Client: What is the target?

Consultant: It is a T9SS type A sorting domain-containing protein from a Flavobacteriales bacterium, possibly just one domain of it.

Client: Here is its sequence: MQSGVYIYPNPIKENVTIRINNFNGNIQTEVYDLIGHRLQSTNETTFSLQDYAIEIYILKVAYGDKLQEVKVIKQ

The starting binder is this nanobody, numbered sequentially along the chain: QVQLVETGGGLVQPGGSLKLSCAASGSVSSIDLMGWYRQAPGKQRELVATMDGDRPYLSEDSVKGRFTISRDNAKNTVYLQMNSLKPEDTAVYYCNAIIFDGGVERYWGQGTQVTVSS

This is the structural model for those sequences.
């Protein structure tokens, strides 16, 4: 079973939303470029990538004692 | 572990073409993204193009219509065909591979110099 972390829309035009099945706690998300630079950190479940270049990014999602890294596409 | 070896750089006149190759060895079946970045003197390393499986992604305007990325899965090699080269394309071109396996592993080649000058 996948970890239950869902990120949408993907590709992302402006805002991205994180949903985690069977989890009620706080979510912390960091956004990285492919080189490894951290571009933002947020505890919001919906946040903006509006000013981001069209590229592939990595979202590092921390929830509970778990951590998942997910590829996302900005359009 | 993944090792990346770039070839194909060199000196070329404006308007010319080069084809870069990056061969991967080691744990190559795990590679999720494989592509090219470049770094000009005094500038930050920037994405040129990457392959997500068989799907190419290219940086925007500076390379649009001039560069093509392709992949030969049997050889674990990605190619960057660079046409209509301009002096501003002068940079060290680095191969990059990314593996998503519980975390993110990033691998870089040593780079190959591309110089566009008359």
């Amino acid at each position: 079973m996948q970890s239950g972390v869902y990120i949408y829309p993907n590709p992302i035009k402006e805002n991205v939303t994180i949903r985690i099945n069977n989890f009620n706690g706080n979510i912390q998300t960091e956004v990285y470029d492919l080189i490894g630079h951290r571009l933002q950190s947020t505890n919001e479940t919906t946040f903006s990538l509006q000013d981001y270049a069209i590229e592939i990014y990595i979202l590092k999602v921390a929830y509970g004692d778990k951590l998942q890294e997910v590829k996302v596409i900005k359009q | 572990q993944v090792q990346l070896v770039e070839t194909g750089g060199g000196l070329v006149q404006p308007g010319g073409s080069l084809k870069l190759s990056c061969a991967a060895s080691g744990s190559v079946s795990s590679i999720d993204l494989m592509g090219w970045y470049r770094q000009a003197p005094g500038k930050q390393r920037e994405l040129v193009a990457t392959m997500d499986g068989d799907r190419p992604y290219l940086s925007e305007d500076s390379v649009k219509g001039r560069f093509t990325i392709s992949r030969d899965n049997a050889k674990n090699t990605v190619y960057l065909q660079m046409n209509s080269l301009k002096p501003e394309d002068t940079a060290v071109y680095y191969c990059n591979a990314i593996i998503f396996d519980g975390g993110v592993e990033r691998y870089w080649g040593q780079g190959t110099q591309v110089t566009v000058s008359s």

Where does it sit?

Consultant: It covers a largely hydrophobic site, including the target's loop residues Leu34 and Ile35 and strand residues Ile56, Ile58 and Ile73, alongside charged Glu55 and Lys71. All structures and outcomes here are computed, not measured.

Client: What about p.Tyr57Leu + p.Ile98Trp + p.Arg106Leu in the binder?

Consultant: Tyr57 in CDR2 rests against target Ile56 and Ile73. In CDR3, Ile98 meets target Leu34, while Arg106 touches target Leu34 and Ile35 and hydrogen-bonds to the backbone of Asp33 and Leu34. The combination is predicted to be damaging. No reliable pose emerges, so the starting design remains the baseline.

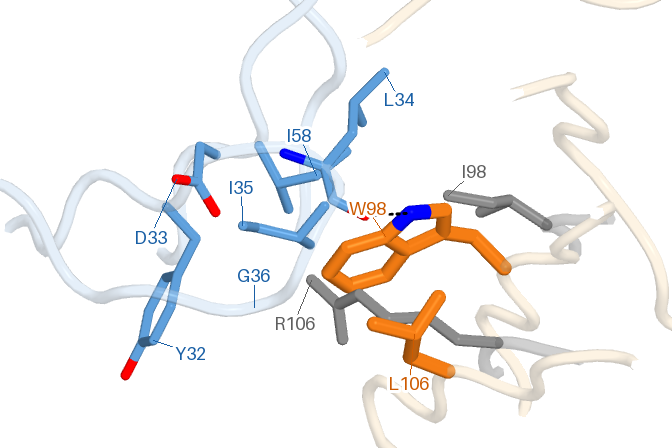
Substitutions p.Arg106Leu and p.Ile98Trp near target Asp33, Leu34 and Ile35, with old side chains gray, new ones orange and target residues blue. Throughout, dashed lines are the polar contacts of just the one model drawn; the text goes by what most predictions agree on, which may be fewer bonds.

Client: How does p.Glu105Ser fare?

Consultant: Glu105 in CDR3 has no lasting target contact. The substitution is predicted to be tolerated. Serine makes none either, which probably explains the indifference, and the baseline stays.

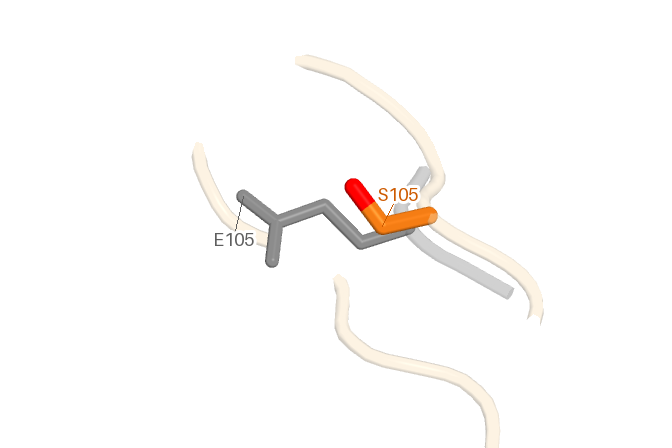
Substitution p.Glu105Ser, with no target residue close enough to draw.

Client: And p.Asp32Glu + p.Leu33Phe, in CDR1?

Consultant: Asp32 has no steady partner, and Leu33 touches target Leu34, Ile56 and Lys71. This pair is predicted to be strongly advantageous and becomes the baseline. Glu32 forms a salt bridge with target Lys71, while Phe33 lies against that lysine and Ile56. Longer reach and a broad ring plausibly help, though neither is isolated.

The pose also shifts. Binder Asp52 loses its bridge to Lys71, and binder Tyr37 moves from target Leu34 and Ile35 to Glu55. Binder Tyr57 reaches target Pro11, and binder Leu58 gains a backbone hydrogen bond to target Gln75.

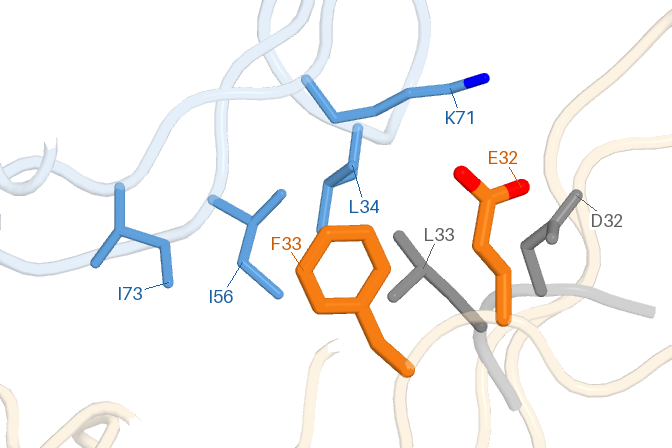
Substitutions p.Leu33Phe and p.Asp32Glu with target Leu34, Ile56, Lys71 and Ile73.

Client: What happens with p.Arg55Pro + p.Leu58Ile?

Consultant: In CDR2, Arg55 grazes target Asn10, and Leu58 makes that bond to Gln75. The design is predicted to be severely damaging, with no dependable pose. Proline might distort the loop, but the pair alone cannot establish that.

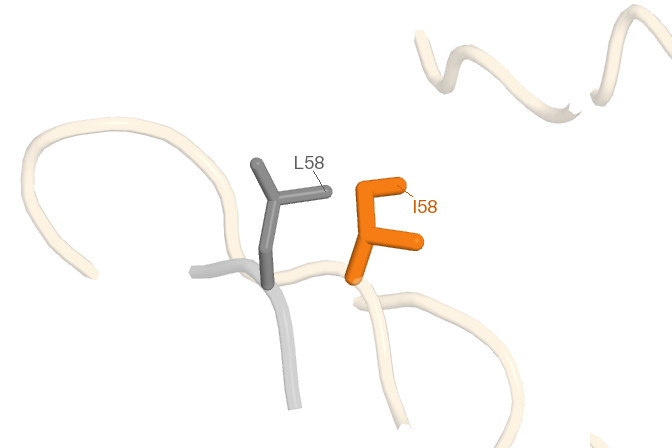
Substitution p.Leu58Ile, with no target residue within drawing range.

Client: And p.Leu58Ile alone?

Consultant: Again, Leu58 starts with its backbone bond to target Gln75. This is predicted to be tolerated, leaving the baseline unchanged. Isoleucine only brushes Gln75, so the bond seems dispensable, and suspicion for the previous loss falls on proline or the pairing.

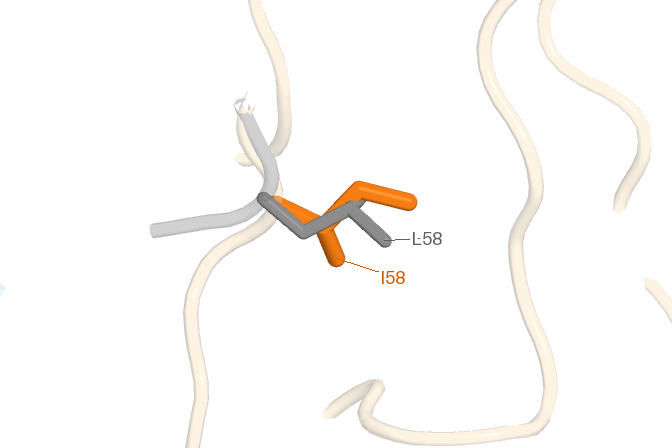
Substitution p.Leu58Ile, shown without nearby target residues.

Client: What does p.Arg106Gln do?

Consultant: Arg106 now touches target Leu34 and forms a salt bridge with target Glu55. The substitution is predicted to be advantageous and joins the baseline. Gln106 keeps the Leu34 contact without the bridge. Perhaps a neutral side chain is easier to accommodate beside leucine, but the contacts do not explain the gain.

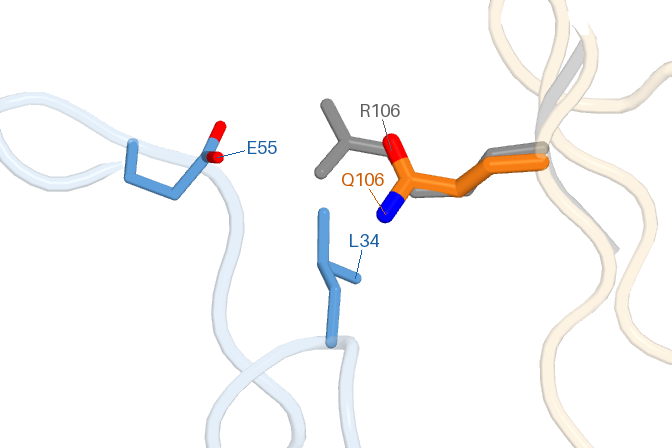
Substitution p.Arg106Gln with target Leu34 and Glu55.

Client: How about p.Tyr57Leu by itself?

Consultant: Tyr57 spans target Pro11 and Ile73. Replacing it is predicted to be damaging. Leucine keeps Ile73 but loses Pro11, probably lacking the reach and flat face that let an aromatic ring stack against proline.

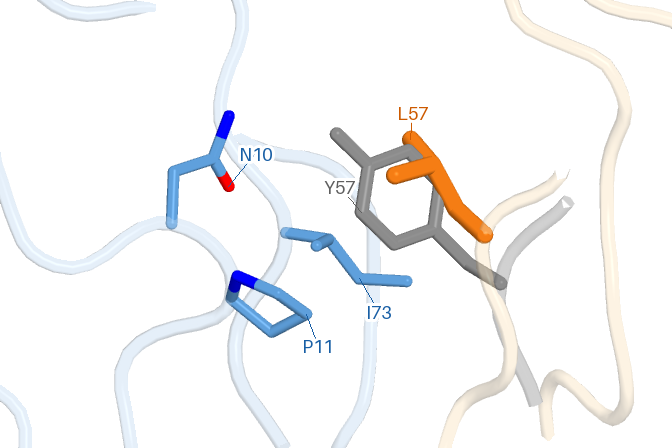
Substitution p.Tyr57Leu with target Asn10, Pro11 and Ile73.

Client: And p.Phe33Leu + p.Ile98Pro?

Consultant: Phe33 covers target Ile56 and Lys71, while Ile98 lightly touches target Leu34 and Ile56. The prediction is strongly damaging, and no trustworthy pose remains. Losing the ring could matter, as could proline disrupting the backbone at the base of CDR3.

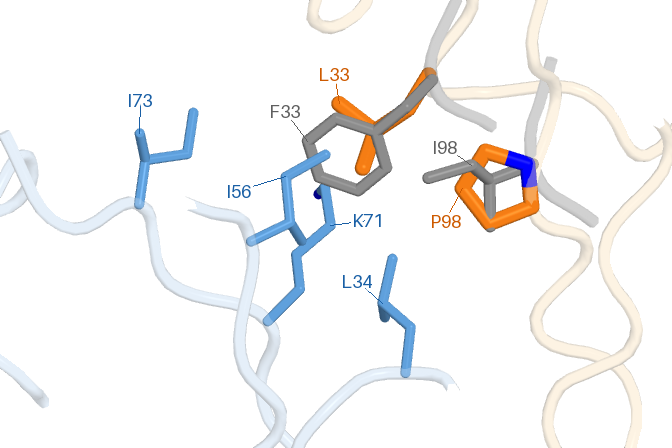
Substitutions p.Phe33Leu and p.Ile98Pro with target Leu34, Ile56, Lys71 and Ile73.

Client: What of p.Glu32Asp + p.Thr50Val + p.Phe100Trp?

Consultant: Glu32 pairs with target Lys71, Thr50 in CDR2 skims target Ile56 and Ile73, and Phe100 in CDR3 nestles among target Leu34, Ile58 and Lys71. Together these are predicted to be highly damaging. Asp32 retains the bridge, Val50 meets Ile56, and binder Ile98 gains contact with Leu34. Trp100 keeps Ile58 but trades Leu34 and Lys71 for target Glu69. The larger ring may fit poorly, though its effect is not isolated.

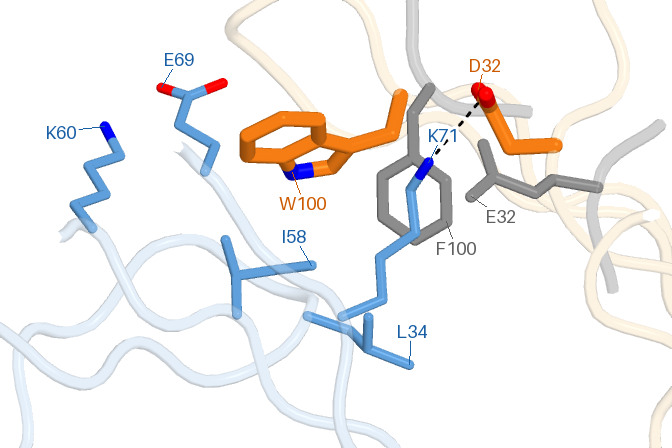
Substitutions p.Phe100Trp and p.Glu32Asp with target Leu34, Ile58, Glu69 and Lys71.

Client: How does p.Glu32Lys + p.Thr50Asn compare with the baseline?

Consultant: These replace the partner of target Lys71 and the light contact with target Ile56 and Ile73. The design is predicted to be severely damaging, and its placement is uncertain. Lysine facing lysine would be repulsive, and asparagine may suit the isoleucines poorly. Either could contribute.

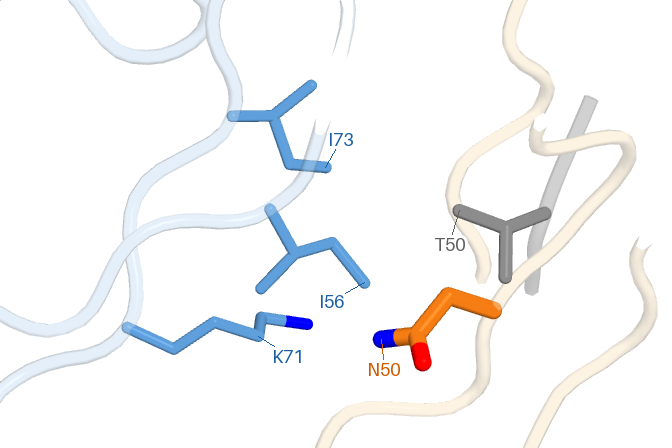
Substitution p.Thr50Asn with target Ile56, Lys71 and Ile73.

Client: And p.Tyr57Leu + p.Leu58Tyr?

Consultant: Tyr57 lies against target Pro11 and Ile73, while Leu58 only grazes target Gln75 in this baseline. The pair is predicted to be strongly damaging and yields no convincing pose. Evidently, a ring one position along does not replace Tyr57.

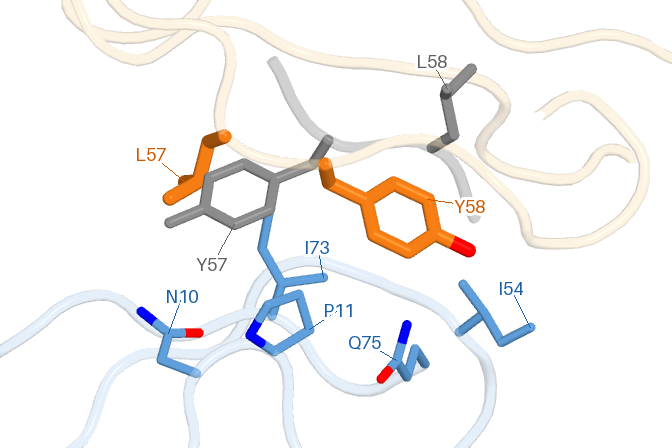
Substitutions p.Leu58Tyr and p.Tyr57Leu with target Pro11, Ile73 and Gln75.

Client: What about p.Val28Thr?

Consultant: Val28 in CDR1 lacks a steady target contact. The substitution is predicted to be tolerated, and the baseline stands. Threonine is similar in shape and likewise unengaged, so there is probably little to disturb.

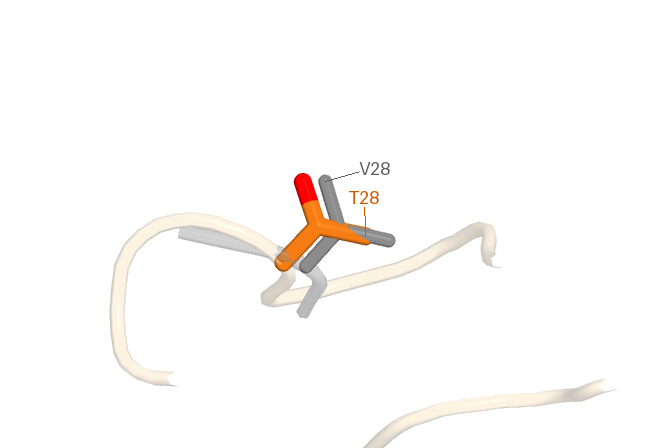
Substitution p.Val28Thr, with no target residue near enough to show.

Client: And p.Ser30Gly + p.Ser59Leu?

Consultant: Ser30 in CDR1 has no stable partner, and Ser59 in CDR2 brushes target Ile54 and Gln75. This design is predicted to be advantageous and becomes the baseline. Leu59 settles against target Ile54, Ile73 and Gln75, and binder Ile98 gains contact with target Leu34. Covering more hydrophobic surface is a plausible reason, though Gly30, still without contacts, could help indirectly.

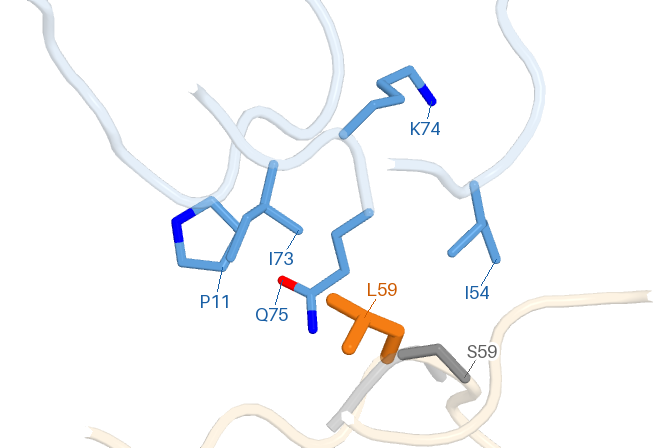
Substitution p.Ser59Leu with target Pro11, Ile54, Ile73 and Gln75.

Client: What happens with p.Met34Ile + p.Arg55Glu + p.Glu105Ser?

Consultant: None of these binder residues, in CDR1, CDR2 and CDR3 respectively, steadily touches the target. The combination is predicted to be highly damaging. Binder Ile34 now meets target Ile56 and Lys71, while Phe33 loses those two and Ile73. Binder Leu47 gains Ile56, and Thr50 gains Ile56 and Ile73. The other two new residues remain unengaged. Displacing Phe33 may be the cost, but the responsible substitution is unclear.

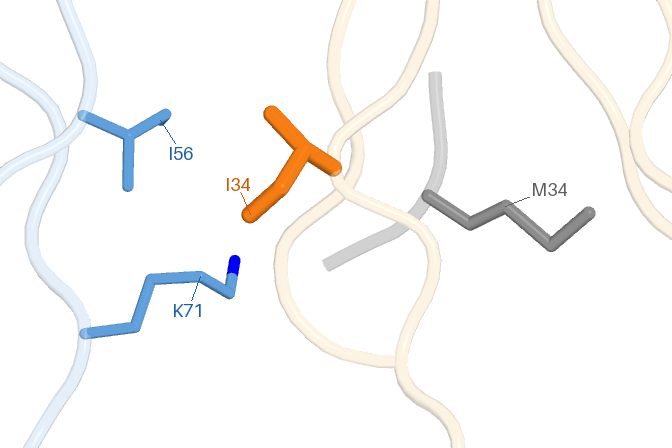
Substitution p.Met34Ile with target Ile56 and Lys71, the old binder laid onto the new pose.

Client: How does p.Thr50Leu do?

Consultant: Thr50 sits at the fringe of target Ile56 and Ile73. Enlarging it is predicted to be damaging. Leucine engages both, but binder Phe33 loses Ile73, suggesting that the added bulk competes with a more useful contact.

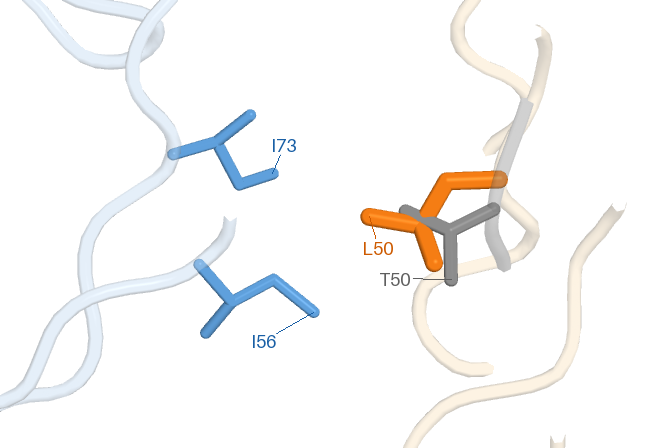
Substitution p.Thr50Leu with target Ile56 and Ile73.

Client: And p.Met34Ile + p.Leu58Ile + p.Asp101Arg?

Consultant: Binder Met34 and CDR3's Asp101 have no steady partners, while Leu58 here has its backbone bond to target Gln75. The set is predicted to be advantageous, and all three enter the baseline. Binder Ile34 and Arg101 make no lasting contacts, and binder Ile58 just grazes Gln75, so contacts do not explain the gain. Isoleucine at 34 is apparently not harmful in every context.

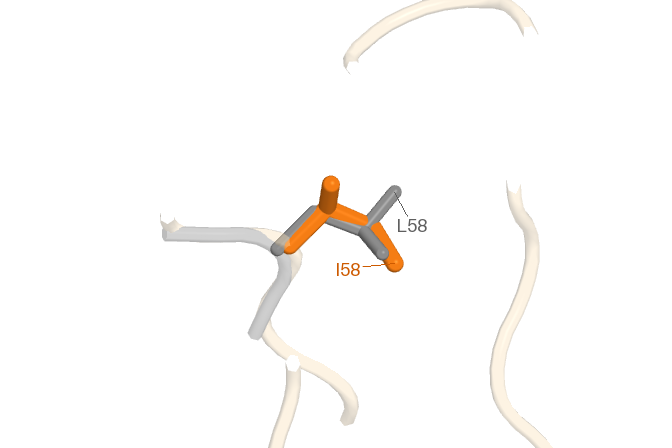
Substitution p.Leu58Ile, with no target residue close enough to appear.

Client: What about p.Phe33Tyr + p.Leu59Val?

Consultant: Phe33 touches target Ile56, Lys71 and Ile73, and Leu59 now touches target Pro11, Ile54 and Ile73. The pair is predicted to be strongly damaging. Tyr33 keeps the same partners, while Val59 exchanges Pro11 for Gln75. Burying a hydroxyl or shortening the leucine could be costly, but the two cannot be separated.

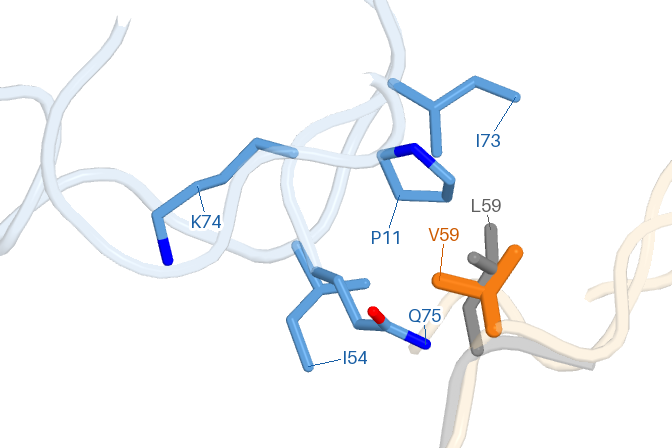
Substitution p.Leu59Val with target Pro11, Ile54, Ile73 and Gln75.

Client: Which design is best overall?

Consultant: The one carrying p.Ser30Gly + p.Asp32Glu + p.Leu33Phe + p.Met34Ile + p.Leu58Ile + p.Ser59Leu + p.Asp101Arg + p.Arg106Gln. It is predicted to be far better than the start, with a confidently modelled interface.

Its sequence is: QVQLVETGGGLVQPGGSLKLSCAASGSVSGIEFIGWYRQAPGKQRELVATMDGDRPYILEDSVKGRFTISRDNAKNTVYLQMNSLKPEDTAVYYCNAIIFRGGVEQYWGQGTQVTVSS

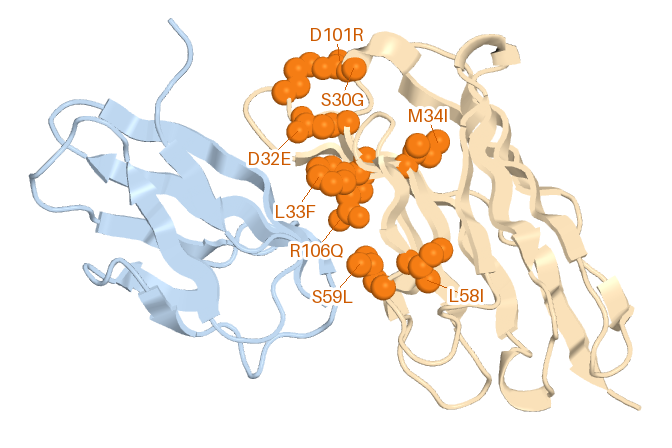
The final complex, with the target pale blue, the binder pale orange and side chains that differ from the start as orange spheres.

Client: So what does this target want from a binder?

Consultant: The predictions favor hydrophobic coverage with well-placed polar partners. Binder Glu32 supplies an acid for target Lys71, and Phe33 spreads over target Ile56, Lys71 and Ile73. An aromatic Tyr57 and an aliphatic Leu59 share target Pro11 and Ile73, with Leu59 also reaching Ile54. Binder Phe100 fits among target Leu34, Ile58 and Lys71, while Ile98, Val104 and neutral Gln106 also meet Leu34. In the framework, Tyr37 hydrogen-bonds to target Glu55, and Leu47 touches Ile54 and Glu55.

Single substitutions argue against leucine at binder positions 50 and 57, and for glutamine over arginine at 106. Combined designs suggest, less certainly, avoiding a positive charge at 32, proline at 55 or 98, tryptophan at 100, a shorter side chain at 59, and changes that alter or displace Phe33.